Client: The target is a phosphoribosyltransferase domain-containing protein from Moritella. Its site is a mostly helical stretch that mixes hydrophobic side chains with many lysines.

The target sequence is MKVLTLIGDDFVQKCDNLASLALRDFRPDVVVGVATGGKYVVEAKSSFTNFNQLIVKRQRPATKKKEKLKILNMLKYLPKFSLNSLRSLEVYYQEKKFKNNAVKRCASDVKLISGDVSCLKKPGCKVLIVDDAVDSGNTMLDVFDFISGINDSCDVKTAVLTTTFTNPIHNADFTLYSKILLRCPWALDAR

The starting minibinder, 65 residues long, is QSLRELYDEFLATYIRFRDALNELKKTWDPEKDEDVDPYDMEFFIAANDLMANELAAMKAIIDAQ

Predicted starting complex, target first:
């Protein structure tokens, strides 16, 4: 899978392109960024900054196994070309896991990190969920369920820079790329 | 940074990764392990093989000098 590095002004330009695409057809009351990648997308100097923002994060169980932690820590010391190859390989195995229905969903794992949740309580509130990527779509549906749990009258759309899986459980409403992996300035290895 | 220096640093990191993976395999139970599922293990094994192949390719370029 092709890897595209977006650093500095290139990243900001792509975030603004996504904002322009989404805002053409959808006028949100609230923009919800999905940490960590989506936080950087909505906070980039773009049209997204003109809206009330919430940042949410999907909590994952902490890794307990020392040997797994050692393996994951080694990844940050690899050369860029190897990290690109490994990212493509990781997506391949994550898609394989997804196709075998081994991925679990849970809205209760979504947590508000910043912003005022009362912004969501307006009847018929228009919400744009923003992330850097969608793979399976599980995180998007968990965030959607979190929002619906607060106000089930919300009109919700999704926007991402890229999509990676062939048959996700949720397709983003707005996207710039398909089947392209992104390396972004907020990652230490995106140099 | 020279190609040789990059190779030496990558090789050192690969050896640490390989050794950590070998230790993980000793205690791994695919039926009981909550942190490492079979797809994680398949990925780690494939990643180890990929890095070994990348290092072999770099070595061949270096040796052709």
């Amino acid at each position: 899978m092709k890897v595209l590095t977006l650093i500095g002004d290139d990243f900001v330009q792509k975030c603004d392109n996504l904002a322009s695409l989404a805002l053409r057809d959808f006028r949100p009351d609230v923009v919800v960024g999905v940490a960590t990648g989506g936080k950087y997308v909505v906070e980039a100097k773009s049209s997204f900054t003109n809206f009330n923002q919430l940042i949410v994060k999907r909590q994952r169980p902490a890794t307990k196994k020392k040997e797994k932690l050692k393996i994951l820590n080694m990844l940050k010391y690899l050369p860029k070309f190897s990290l690109n190859s490994l990212r493509s390989l990781e997506v391949y195995y994550q898609e394989k896991k997804f196709k075998n229905n081994a991925v679990k969903r849970c809205a209760s794992d979504v947590k508000l990190i910043s912003g005022d949740v009362s912004c969501l309580k307006k009847p018929g509130c228009k919400v744009l969920i923003v992330d850097d990527a969608v793979d399976s779509g599980n995180t998007m549906l968990d965030v959607f369920d979190f929002i619906s749990g607060i106000n089930d009258s919300c009109d919700v759309k999704t926007a991402v820079l890229t999509t990676t899986f062939t048959n996700p459980i949720h397709n983003a409403d707005f996207t710039l790329y398909s089947k392209i992996l992104l390396r972004c300035p907020w990652a230490l290895d995106a140099r | 940074q020279s190609l040789r220096e990059l190779y030496d640093e990558f090789l050192a990191t690969y050896i640490r990764f390989r050794d950590a993976l070998n230790e993980l395999k000793k205690t791994w139970d695919p039926e009981k392990d909550e942190d490492v599922d079979p797809y994680d293990m398949e990925f780690f094994i494939a990643a180890n093989d990929l890095m070994a192949n990348e290092l072999a390719a770099m070595k061949a370029i270096i040796d052709a000098q």

Consultant: Every structure and binding effect discussed here is predicted by computation, not measured. Each mutant of the binder is compared with the running best, initially your starting design.

Client: What happens with L to I at position 6 plus F to D at position 10, in the first helix?

Consultant: L6 touches target P79, while F10 nestles against target L78, P79, F81 and S82. The pair gives a predicted loss. I6 has no lasting contact and D10 keeps only P79. Aspartate probably suits this greasy patch poorly, though either edit could contribute.

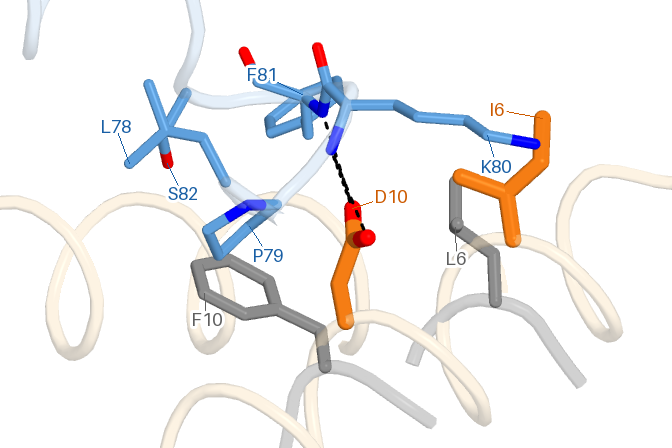
L to I at position 6 and F to D at position 10 near target L78, P79 and F81, with old side chains gray, new ones orange and target residues blue. These views use one predicted model apiece and draw its polar contacts as dashes; the text counts only contacts that most of the models share.

Client: And F to W at position 10 alone?

Consultant: Replacing the ring that rests on target L78, P79, F81 and S82 brings a predicted loss. W10 reaches only P79 and F81, suggesting that shape matters here as well as aromatic character.

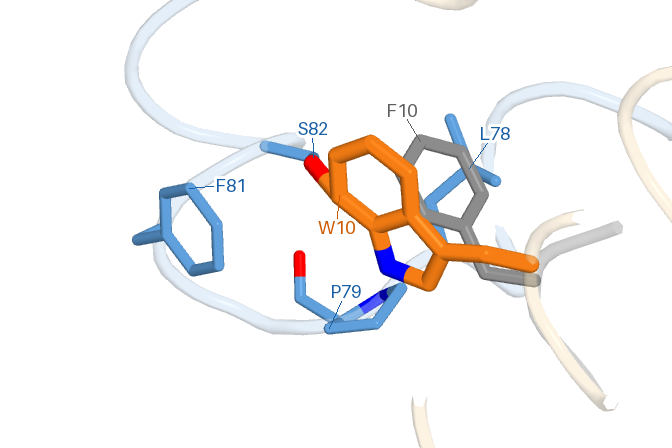
F to W at position 10, beside target L78, P79, F81 and S82.

Client: What about F to A at position 10 with L to I at position 24?

Consultant: F10 covers that same patch, and L24, further along the helix, meets target K65, E67 and I71. This mutant shows a predicted loss. A10 retains only P79, and I24 lets go of K65. The missing ring is a plausible cause, but the edits are not separated.

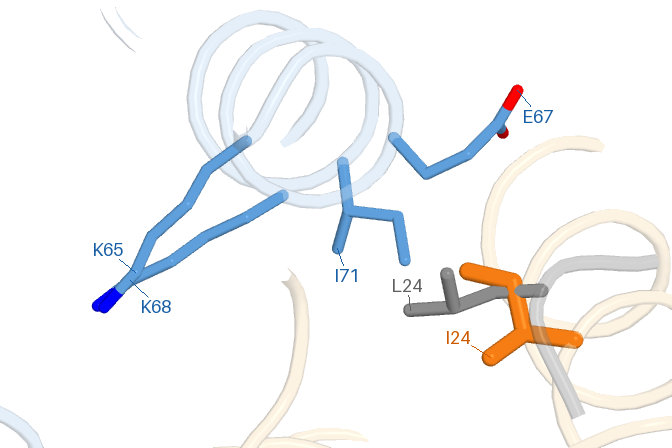
L to I at position 24, near target K65, E67 and I71.

Client: How does F to Q at position 43 fare?

Consultant: F43, in the second helix, lies against target L89, E90 and Y93. Predicted binding is about unchanged. However, the binder sits differently, with Q43 on target F81, so glutamine need not be an equivalent substitute. The starting design stays the running best.

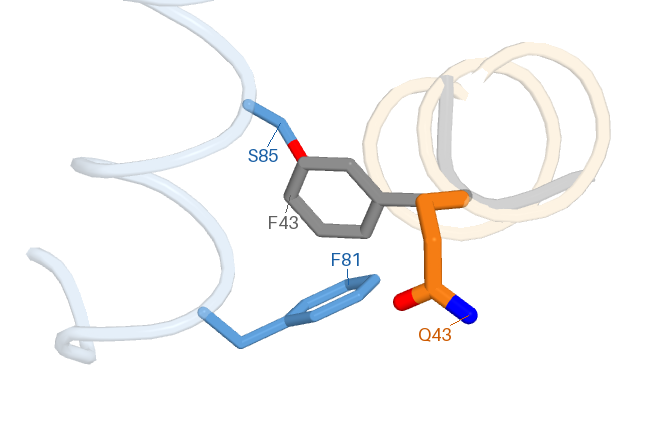
F to Q at position 43 near target F81 and S85, with the old binder overlaid on the new pose.

Client: What of R to W at position 16 and A to Y at position 20?

Consultant: In the first helix, R16 touches target M74, while A20 only grazes target K70 and I71. Together the edits yield a predicted gain, and both enter the running best. W16 stays on M74; Y20 leans on K70 and I71 and hydrogen-bonds to target E67 and K70. Tyrosine may fill unused space, though this mutant cannot divide the credit.

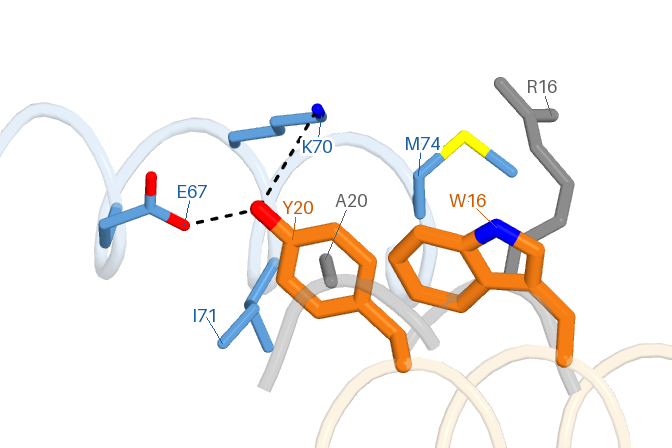
R to W at position 16 and A to Y at position 20, with target E67, K70, I71 and M74.

Client: Then Y to T at position 20?

Consultant: Y20 engages target E67, K70 and I71. A large predicted loss follows its replacement. T20 touches target M74 instead; despite its hydroxyl, threonine seems too short to reach the tyrosine's partners.

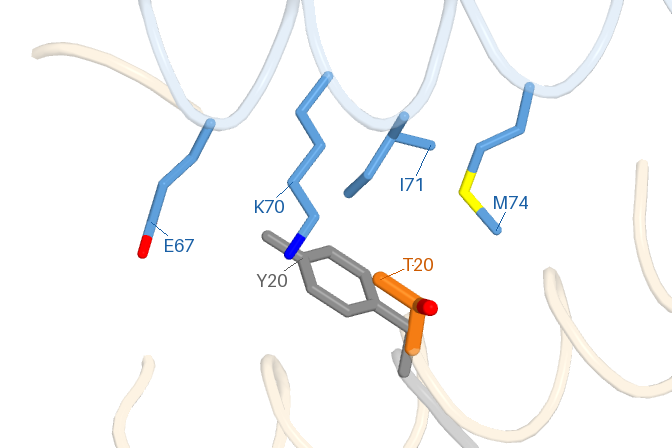
Y to T at position 20, near target E67, K70, I71 and M74.

Client: What about L to Y at position 24 with F to K at position 43?

Consultant: L24 now just brushes target E67, and F43 rests on target L89, E90 and Y93. The predicted loss is large. The binder cannot be placed reliably, so there are no new contacts to interpret. Charge at 43 or bulk at 24 could be responsible.

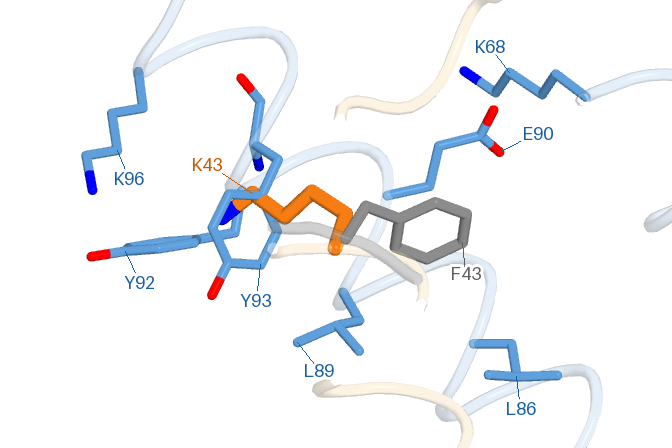
F to K at position 43, overlaid on the earlier pose near target K68, L89, E90 and Y93.

Client: And D to G at position 35, in the binder's loop?

Consultant: D35 hydrogen-bonds to the backbone of target K65, K66 and E67, but sits near E67's matching negative charge. The prediction hardly moves, and the edit is not kept. G35 only skims target K64 and E67. Relief from repulsion may offset the lost bonds.

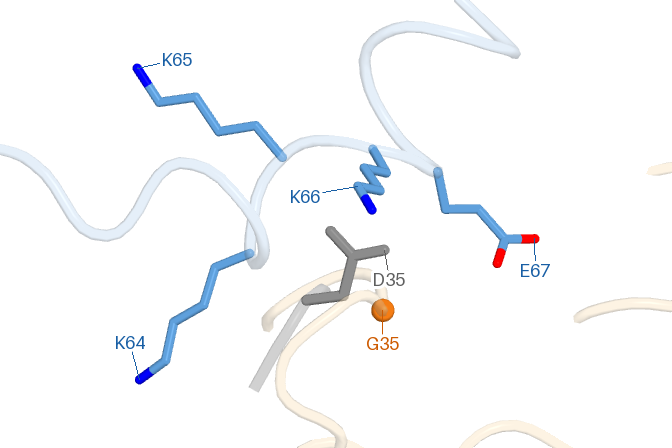
D to G at position 35, alongside target K64 through E67.

Client: What does F to R at position 10 do?

Consultant: F10 still covers target L78, P79, F81 and S82. Here there is a large predicted loss. R10 finds no stable partner, and binder L6 loses P79 too. A charged, flexible side chain probably cannot replace a ring on this largely nonpolar surface.

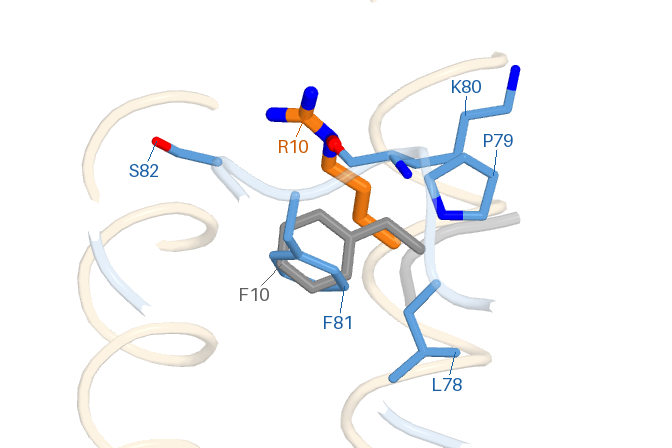
F to R at position 10, beside target L78 through S82.

Client: How about Y to A at position 20?

Consultant: Y20 supplies hydrogen bonds to target E67 and K70 and contact with I71. Restoring alanine causes a large predicted loss. A20 touches only target M74. Since binder W16 remains, this points to the tyrosine's reach and bonding as important to the earlier pair.

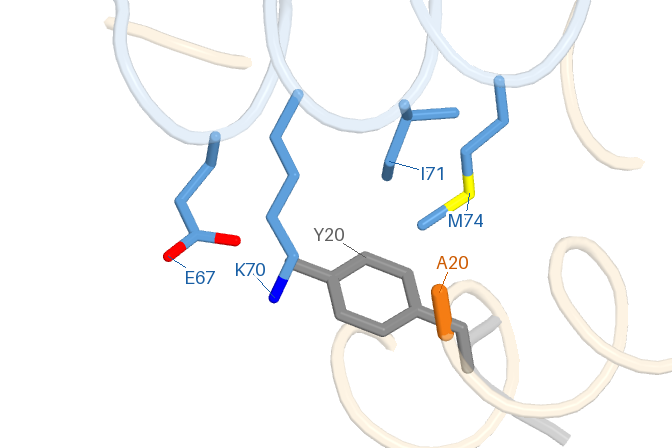
Y to A at position 20, with target E67, K70, I71 and M74.

Client: And D to F at position 35?

Consultant: D35 holds the target backbone from K65 to E67. Neither a gain nor a loss is predicted, so aspartate stays. F35 lies against target E67. With both glycine and phenylalanine tolerated, this position appears undemanding.

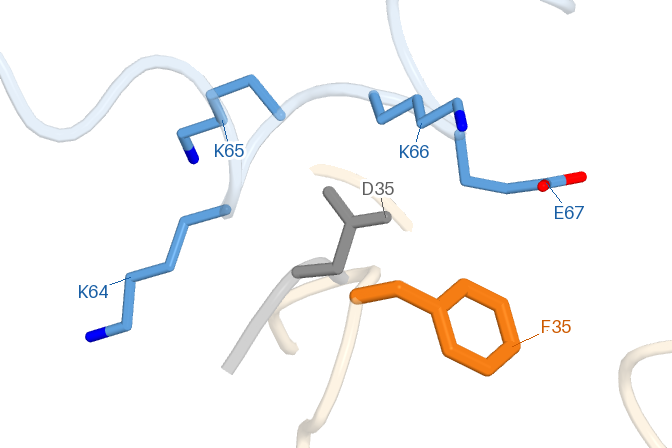
D to F at position 35, alongside target K64 through E67.

Client: What comes of T to I at position 13?

Consultant: T13, in the first helix, touches target L78. The edit brings a predicted gain and joins the running best. I13 keeps L78 and adds target Y77. Trading a hydroxyl for more hydrocarbon likely extends the hydrophobic surface beside binder F10.

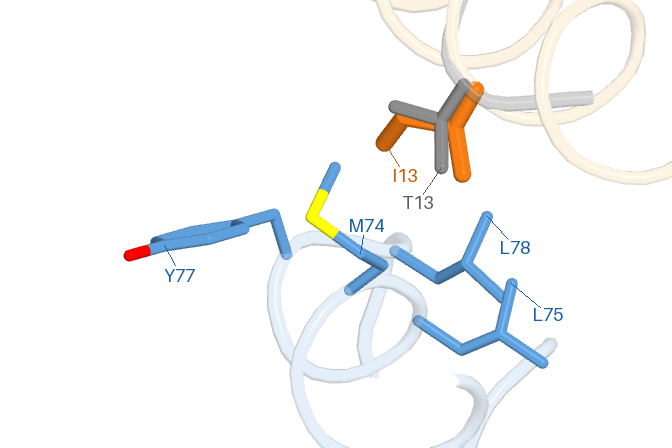
T to I at position 13, near target Y77 and L78.

Client: What about E to L at position 42 with E to Y at position 54?

Consultant: Both are in the second helix. E42 rests on target Y93 and forms a salt bridge with K96; E54 contacts target F81 and hydrogen-bonds to S82 and S85. The result is a large predicted loss, with no dependable placement of the binder. Removing polar anchors may explain it, but neither edit can be singled out.

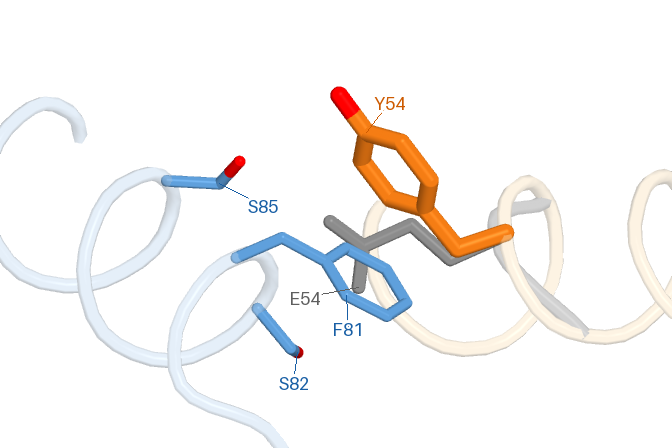
E to Y at position 54, overlaid on the earlier pose beside target F81, S82 and S85.

Client: And E to Y at position 42 by itself?

Consultant: E42 pairs with target K96 and touches Y93. This single edit produces a large predicted loss. The bound arrangement becomes uncertain, but tyrosine cannot form the salt bridge, so the negative charge probably matters.

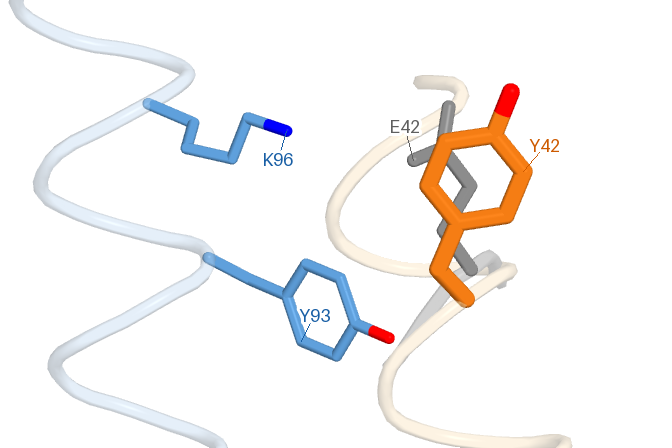
E to Y at position 42, with target Y93 and K96.

Client: How does Y to K at position 39 turn out?

Consultant: Y39, early in the second helix, lies along target K96 and K97 and hydrogen-bonds to N100. A large loss is predicted. No trustworthy complex emerges; plausibly, lysine both gives up the ring's contacts and repels the target's lysines.

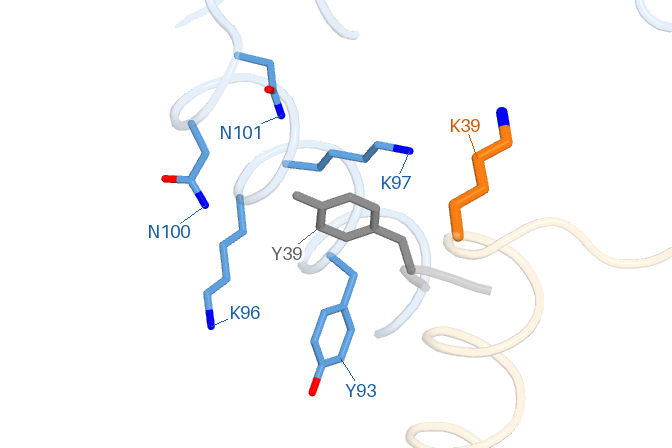
Y to K at position 39, near target K96, K97 and N100.

Client: What about D to E at position 8?

Consultant: D8, in the first helix, makes no persistent contact with the target. Predicted binding stays level, and the edit is not carried forward. E8 makes none either, which fits a conservative change outside the interface.

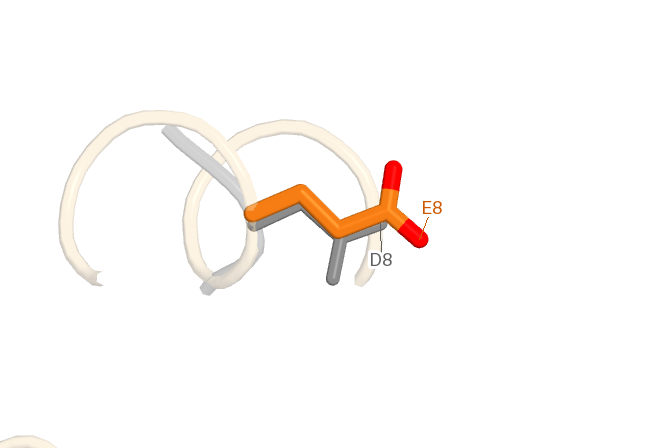
D to E at position 8, with no target residue close enough to draw.

Client: Which design is best overall?

Consultant: The one combining T to I at position 13, R to W at position 16 and A to Y at position 20. It shows a large predicted gain over the start, with a confidently modelled interface.

Its sequence is QSLRELYDEFLAIYIWFRDYLNELKKTWDPEKDEDVDPYDMEFFIAANDLMANELAAMKAIIDAQ

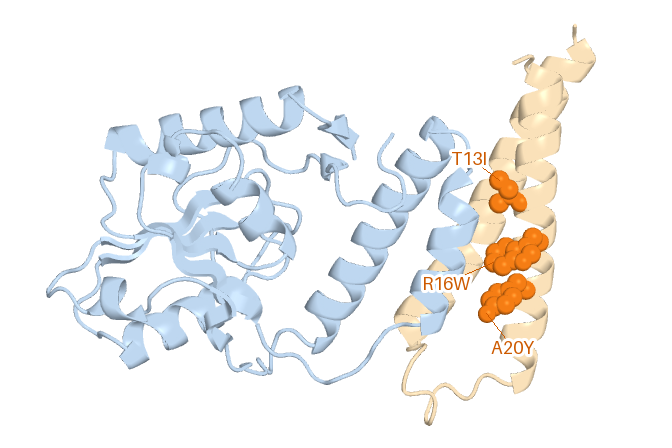
The final complex, with the target pale blue, the binder pale orange and side chains that differ from the start as orange spheres.

Client: So what does this target want from a binder?

Consultant: On the binder's first helix, the predictions favor phenylalanine at 10 and isoleucine at 13 against the largely hydrophobic patch from target Y77 to S82. They also favor tyrosine at 20, whose ring reaches target K70 and I71 while its hydroxyl bonds to E67. Binder W16 covers target M74, though its own benefit is unresolved.

On the second helix, they favor tyrosine at 39 and glutamate at 42, facing the target's lysine-rich stretch around K96. Keeping binder F43 and E54 preserves their modelled contacts, but the evidence that either is needed is less direct. Positions 8 and 35 accept the substitutions tried.

The predictions argue against charge or a bigger ring at 10, short side chains at 20, lysine at 39 and removing the acid at 42.